Residue replacements in a nanobody against Gar1

The target is H/ACA RNA-protein complex component Gar1 from Hadesarchaea archaeon.

Target sequence, possibly one domain of the protein: MREAARKPGGRMKRVGRLLHRTTRGLVARLEAPQKLGEPLLVRGKGEVGRIFDLFGPVSRPYALIRPRKGLGEEELASLLGKELYVEGGR

Starting nanobody, numbered sequentially along the chain: QVQLQESGGGLVQAGGSLRLSCAASGRTSSLYAVGWFRQAPGKEREFVATVIPSLDFIVYADFVKGRFTLSRDNAKNMVYLQMNSLKPEDTAVYYCGAMRRKPDFTVASAYDYWGQGTQVTVSS

Predicted starting complex, target first:
Amino acid sequence: MREAARKPGGRMKRVGRLLHRTTRGLVARLEAPQKLGEPLLVRGKGEVGRIFDLFGPVSRPYALIRPRKGLGEEELASLLGKELYVEGGR
Amino acid sequence: QVQLQESGGGLVQAGGSLRLSCAASGRTSSLYAVGWFRQAPGKEREFVATVIPSLDFIVYADFVKGRFTLSRDNAKNMVYLQMNSLKPEDTAVYYCGAMRRKPDFTVASAYDYWGQGTQVTVSS
């Protein structure tokens, strides 16, 4: 029985890094293809937003991320440079 | 529907600087990306830098980040490439390109419009 090993943070897969903030959202570089709507997480902060658009190279795309509600300007600024994760192992 | 005209190329000593200009005219409001590629003799066109105007976001090829800066003047429909710390290997014809739809903006074949090119020659 493996219920006790269920820990959301321990099942995250690193998929990229936040690069830049634009008037339309956050921009990240991803290391592999991802899907529109994919929730993206930062360690210690949980979900920070969802992929709204993908552009650039198909194998390592850039993503435009719509930040989740509740993130203020200072919090958004602090996210730049952070590694991005998706929940893996589902 | 879109015309692109480059200017600003020339001969410069290694370590020097040049500023390339690209003037866009026509139906420019539909463009997804406007950027620069370069082509040395015997080589394929190589991605240098591009801007995605709807995001005000600029992407540079890894080899030029830090030395080149892309900027734009929306009122004049101009895109500029400031090239600093130039090296002989930067010698190439530089092309301004524009694309209407968002395929891979780092691939030259995805661009719909091109200028005639401007020669940059960096002497040692």
């Amino acid at each position: 029985m493996r219920e006790a090993a269920r820990k959301p943070g321990g099942r995250m897969k690193r998929v990229g890094r936040l690069l830049h903030r634009t008037t339309r959202g956050l921009v990240a570089r991803l290391e592999a293809p991802q899907k529109l709507g994919e929730p993206l997480l930062v360690r210690g902060k949980g979900e920070v937003g969802r992929i709204f658009d993908l552009f650039g190279p198909v194998s390592r795309p850039y993503a435009l991320i719509r930040p989740r509600k509740g993130l203020g300007e200072e919090e958004l600024a602090s996210l730049l440079g952070k590694e991005l994760y998706v929940e893996g192992g589902r | 529907q879109v015309q692109l005209q480059e200017s600003g190329g020339g001969l410069v000593q290694a370590g020097g600087s040049l500023r390339l200009s690209c003037a866009a005219s026509g139906r420019t409001s539909s463009l997804y990306a406007v950027g620069w590629f370069r082509q040395a003799p015997g080589k394929e066109r190589e991605f240098v830098a591009t801007v995605i105007p709807s995001l005000d976001f600029i992407v540079y090829a890894d080899f030029v980040k830090g030395r080149f800066t892309l900027s734009r003047d929306n009122a004049k429909n101009m895109v500029y490439l400031q090239m600093n710390s130039l090296k002989p290997e930067d010698t190439a014809v530089y092309y301004c390109g524009a694309m209407r739809r968002k395929p891979d903006f780092t691939v030259a074949s995805a661009y719909d419009y091109w200028g005639q090119g401007t020669q940059v020659t960096v002497s040692s």

Every verdict on binding is a prediction drawn from a modelled interface, with structures and outcomes alike computed rather than measured.

Trial 1 makes the replacement Asp104Tyr in the nanobody's CDR3, where the aspartate rests against the target's Gly56 and Pro57. Applied to the starting design, it is predicted to disfavor binding. No reliable bound arrangement emerges, perhaps because a bulky ring fits poorly against this target loop.

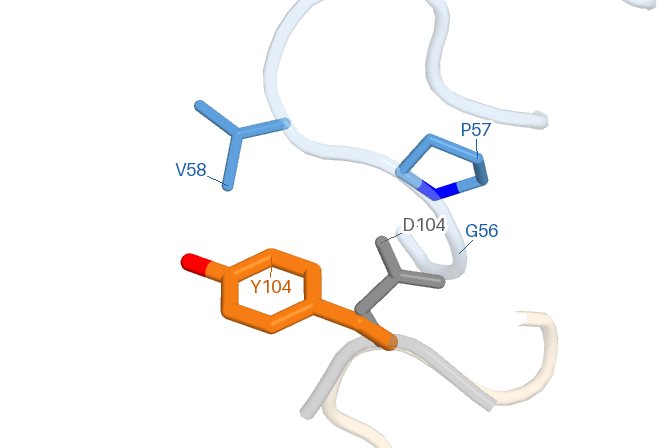
Asp104Tyr beside target Gly56, Pro57 and Val58, with the old side chain gray, the new one orange and target residues blue. Only one of the repeated predictions is pictured each time, with dashes for its possible hydrogen bonds; a bond that most other predictions lack is treated as absent in the text.

Trial 2 tests Pro103Gly, at a CDR3 residue that only grazes the target's Gly56. Predicted affinity improves, and this becomes the running best. Glycine is just as peripheral, but the neighboring Lys102 now packs against the target's Phe55. Removing proline's backbone constraint may let the loop settle more comfortably.

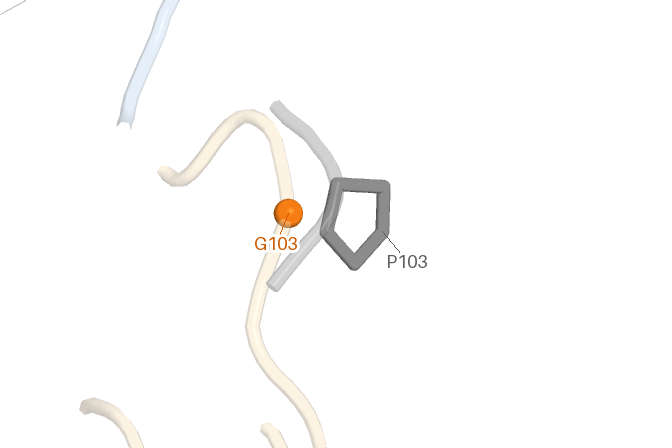
Pro103Gly, with no target residue close enough to draw.

Trial 3 pairs Ser54Asp in CDR2 with Thr106Tyr in CDR3. The serine brushes the target's Arg24, and the threonine lies against its Pro57. Modelled in complex, the variant is seemingly a stronger binder, and both replacements carry forward. Asp54 packs against Arg24 and forms a salt bridge with it. Tyr106 keeps the Pro57 contact and reaches the target's Tyr62, adding packing and a hydrogen bond. Either the charge pairing or the longer aromatic side chain could account for the gain.

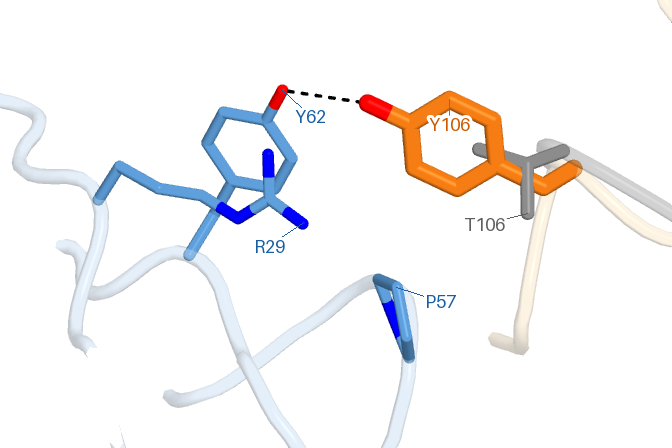
Thr106Tyr with target Arg29, Pro57 and Tyr62.

Trial 4 introduces Gly103Tyr, where glycine skims the target's Gly56. Applied to the running best, it disfavors binding in the model. The tyrosine finds no lasting contact, so it may cost loop freedom while offering nothing in return.

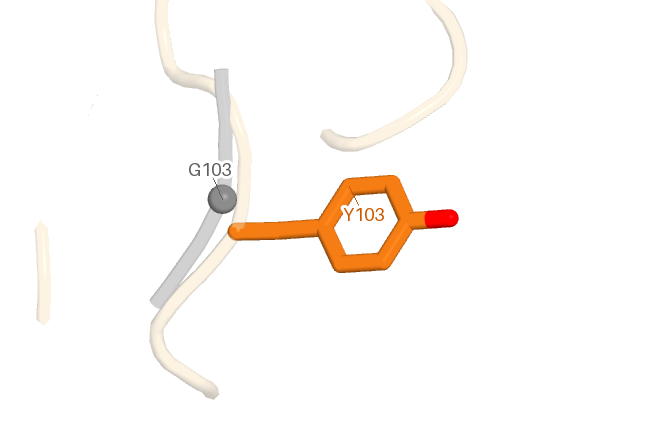
Gly103Tyr, with no target residue within drawing range.

Trial 5 tries Gly103Leu at the same lightly touching position. Predicted affinity is roughly maintained, and the running best stays. Leucine makes no persistent contact, and the nanobody's Asp54 loses its packing on the target's Arg24. Position 103 evidently can accept some side chains in this design.

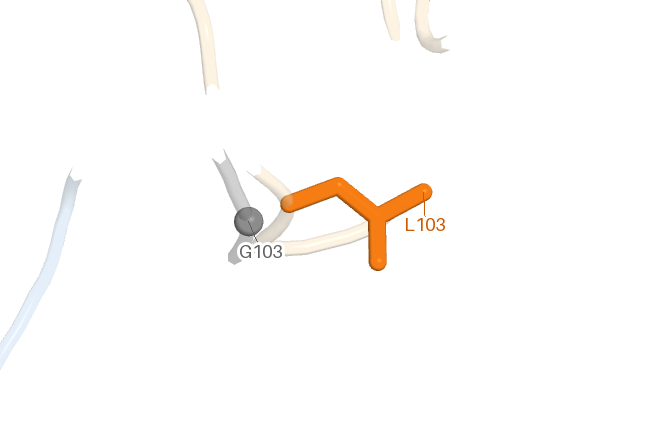
Gly103Leu, with no target residue near enough to show.

Trial 6 moves to CDR1 with Tyr32Lys, replacing a ring that just reaches the target's Phe55. The modelled variant appears to bind more strongly and becomes the running best. Lys32 has no stable target contact, while Asp54 and Lys102 lose their packing on the target's Arg24 and Phe55, respectively. The contacts do not explain this gain.

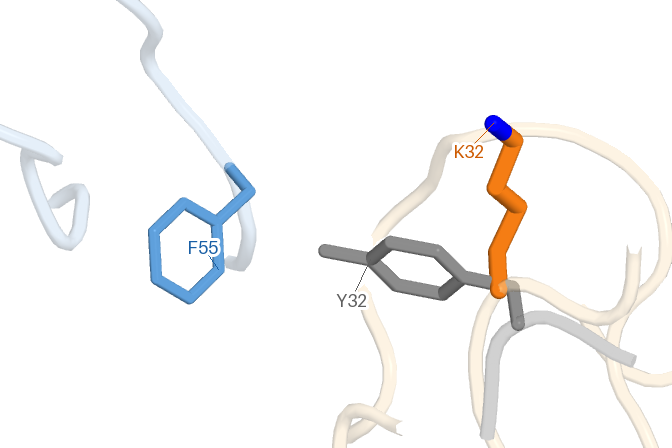
Tyr32Lys with target Phe55.

Trial 7 combines Gly103Tyr and Phe105Tyr. The glycine is marginal to the target's Gly56, whereas the phenylalanine nestles against its Phe55, Gly56 and Tyr62. Together, the replacements are predicted to strongly disfavor binding. The complex cannot be modelled convincingly, and this trial alone cannot apportion the loss.

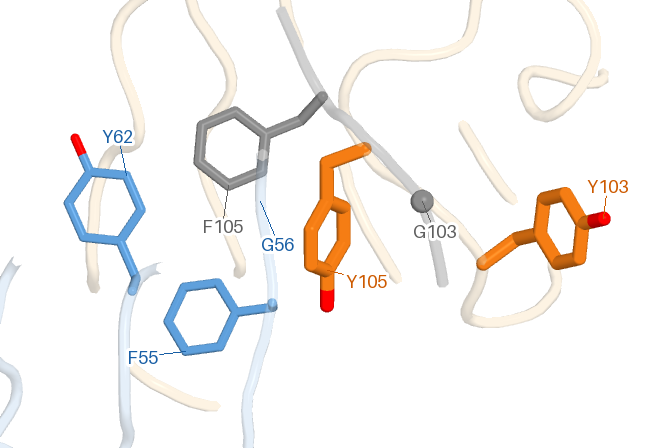
Phe105Tyr and Gly103Tyr with target Phe55, Gly56 and Tyr62.

Trial 8 takes Phe105Tyr alone, changing the ring that lies against the target's Phe55, Gly56 and Tyr62. Computed affinity worsens sharply, with no dependable binding geometry. Tyrosine adds only a hydroxyl, which suggests a snug site lacking either room or a hydrogen-bond partner for that group.

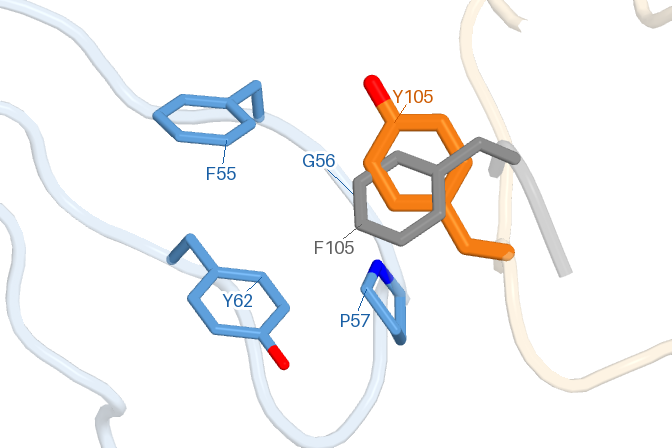
Phe105Tyr with target Phe55, Gly56, Pro57 and Tyr62.

Trial 9 joins Asp54Ser to Phe105Tyr. In the running best, the aspartate only brushes the target's Arg24, and Phe105 sits on the same aromatic patch. The variant looks a much weaker binder in the model and has no trustworthy placement. Phe105Tyr suffices for such a loss, so little can be learned about restoring serine.

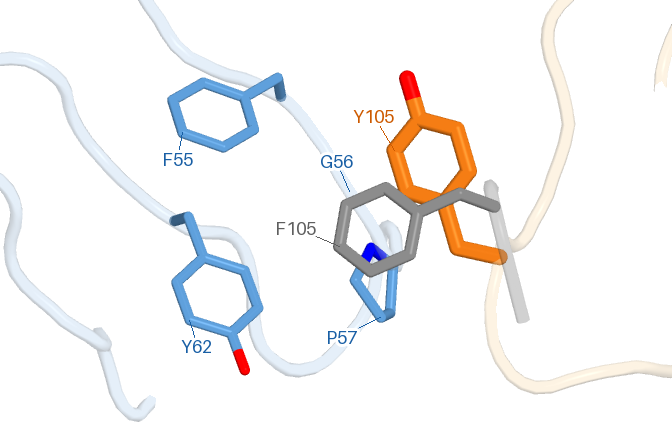
Phe105Tyr among target Phe55, Gly56, Pro57 and Tyr62.

Trial 10 makes Phe57Ile and Gly103Tyr. The CDR2 phenylalanine packs against the target's His20, Val27 and Tyr62, while the glycine grazes its Gly56. Applied to the running best, the pair heavily disfavors predicted binding, leaving the complex uncertain. Branched isoleucine may cover these strand residues less well than a flat ring, but the tyrosine could also be responsible.

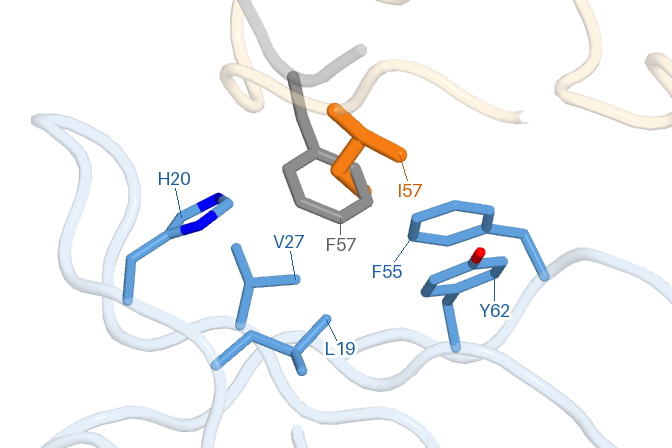
Phe57Ile with target Leu19, His20, Val27, Phe55 and Tyr62.

Trial 11 repeats Gly103Tyr alone, beside the target's Gly56, now in a design carrying Lys32. Predicted affinity falls steeply, and no credible complex results. The loss exceeds that in trial 4, so a replacement's cost can depend on its background. It also means that trial 10 does not establish any harm from Phe57Ile.

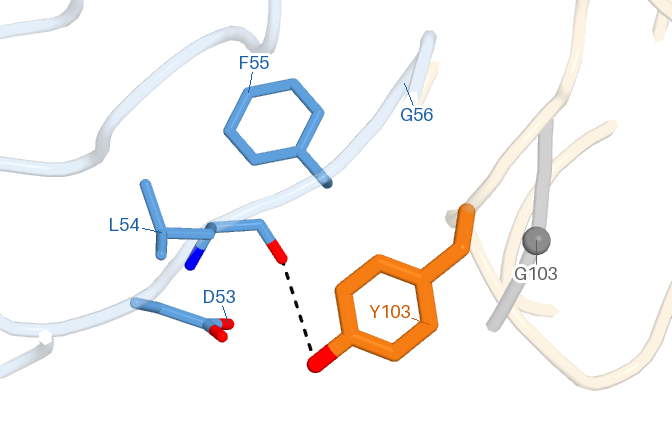
Gly103Tyr with target Asp53, Leu54, Phe55 and Gly56.

Trial 12 couples Asp54His with Gly103Asn, at residues that lightly touch the target's Arg24 and Gly56, respectively. The modelled variant is seemingly a far weaker binder, without a well-defined position on the target. Losing a negative charge near the arginine or losing glycine's flexibility might contribute, but the effects cannot be separated.

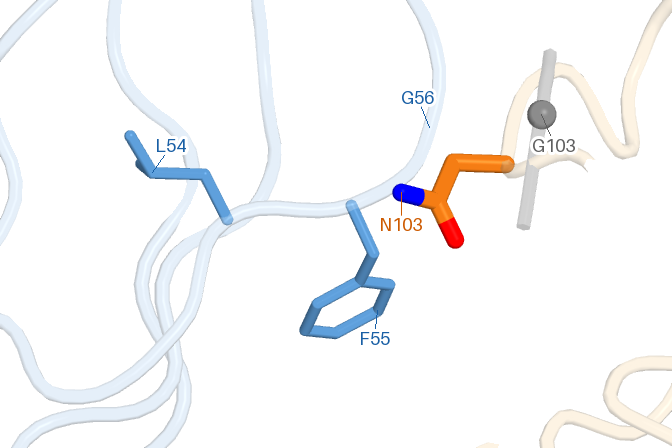
Gly103Asn, laid onto the earlier design's pose, with target Leu54, Phe55 and Gly56.

Trial 13 tests Phe105Ile, replacing the ring held against the target's Phe55, Gly56 and Tyr62. This replacement strongly disfavors binding in the prediction, and no reliable arrangement is found. Since isoleucine is also hydrophobic, and tyrosine also aromatic, the site probably needs both phenylalanine's flat shape and its nonpolar tip.

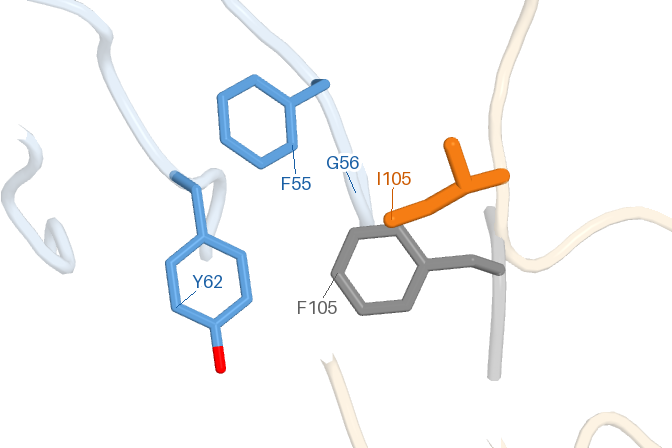
Phe105Ile with target Phe55, Gly56 and Tyr62.

Trial 14 makes Ile52Leu in CDR2, where isoleucine now has only slight contact with the target's Phe55. Expected affinity worsens. Leu52 and Lys102 both gain packing on Phe55, but the nanobody's Leu55 loses its contact with the target's Thr22. The altered branching may shift CDR2, and extra contact in one place need not improve the whole interface.

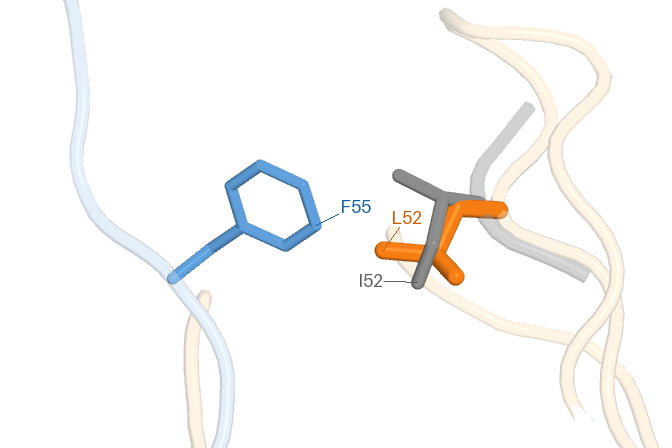
Ile52Leu with target Phe55.

Trial 15 combines Lys102Tyr and Asp104Leu. The lysine forms a salt bridge with the target's Asp53 and a hydrogen bond to the backbone of its Leu54, while the aspartate rests on its Gly56 and Pro57. The variant appears much weaker in modelled binding and cannot be placed with confidence. Tyrosine cannot supply the salt bridge, a plausible cause, though leucine may also suit the loop poorly.

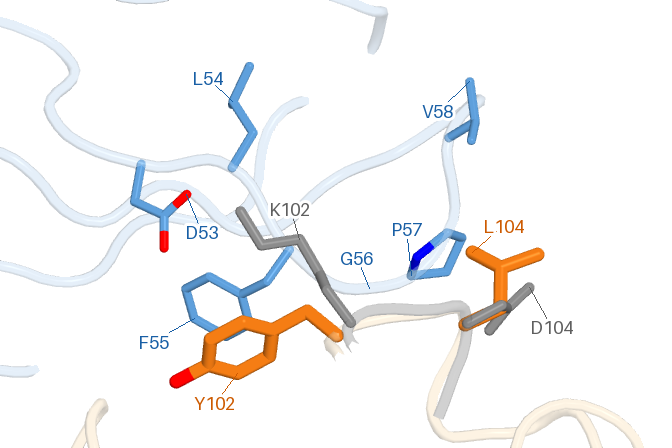
Lys102Tyr and Asp104Leu, laid onto the earlier design's pose, with target Asp53 through Val58.

Trial 16 pairs Phe57Leu with Asp104Gly. The phenylalanine covers the target's His20, Val27 and Tyr62, and the aspartate meets its Gly56 and Pro57. Applied to the running best, they are predicted to disfavor binding severely, with no convincing complex. Both shrink a contacting side chain, so lost packing at either site could be the cause.

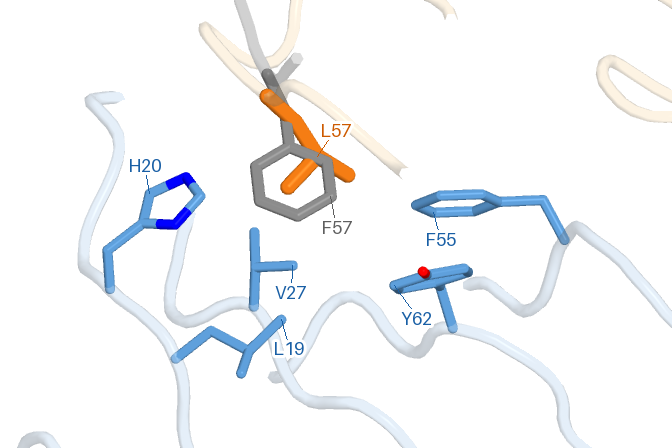
Phe57Leu with target Leu19, His20, Val27, Phe55 and Tyr62.

Trial 17 makes Gly103Ala and Phe105Tyr, changing the glycine beside the target's Gly56 and the ring against its Phe55, Gly56 and Tyr62. Computed affinity drops greatly, and the bound geometry is unresolved. This matches every other variant carrying Tyr105, leaving alanine's own effect unknown.

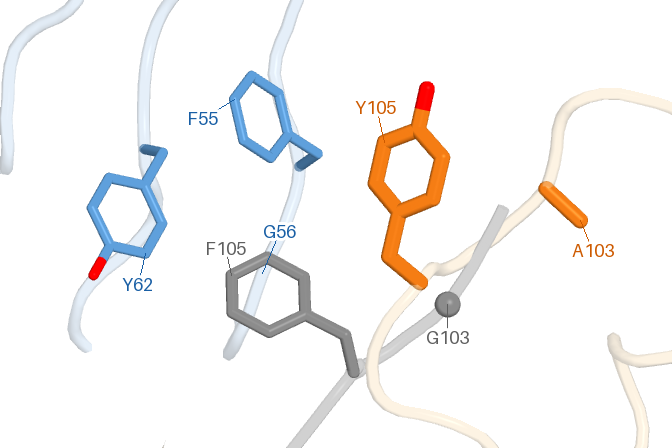
Phe105Tyr and Gly103Ala with target Phe55, Gly56 and Tyr62.

The overall best is the design from trial 6, carrying Tyr32Lys, Ser54Asp, Pro103Gly and Thr106Tyr. It is predicted to bind far better than the start, with moderate confidence in its modelled interface.

Final sequence: QVQLQESGGGLVQAGGSLRLSCAASGRTSSLKAVGWFRQAPGKEREFVATVIPDLDFIVYADFVKGRFTLSRDNAKNMVYLQMNSLKPEDTAVYYCGAMRRKGDFYVASAYDYWGQGTQVTVSS

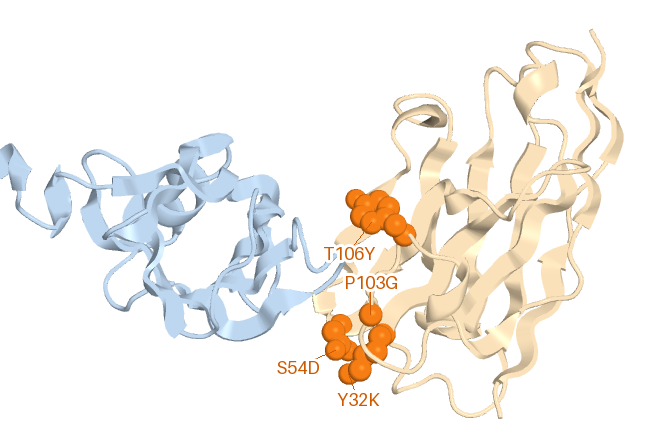
The whole final complex, with the target pale blue, the binder pale orange and side chains that differ from the start as orange spheres.

The predictions favor a binder that covers the target's Phe55 and Tyr62 and neighboring strands with well-fitted nonpolar side chains. The clearest preference is for the nanobody's Phe105. In CDR2, Leu55 packs on the target's Thr22, Arg24, Phe55 and Leu64, Phe57 on its His20, Val27 and Tyr62, and Val59 on its Tyr62, although none is tested alone.

Around this patch, the favored design has polar partners: positively charged Lys102 for the target's Asp53 and Leu54 backbone, compact Asp104 against its Gly56 and Pro57, and Tyr106 packing on its Pro57 and hydrogen bonding to its Tyr62. Gly103, Lys32 and Asp54 are worth keeping despite little direct contact, though the support for Asp54 is shared with Tyr106. The predictions argue against tyrosine at nanobody positions 103, 104 and 105, isoleucine at 105, and leucine in place of Ile52.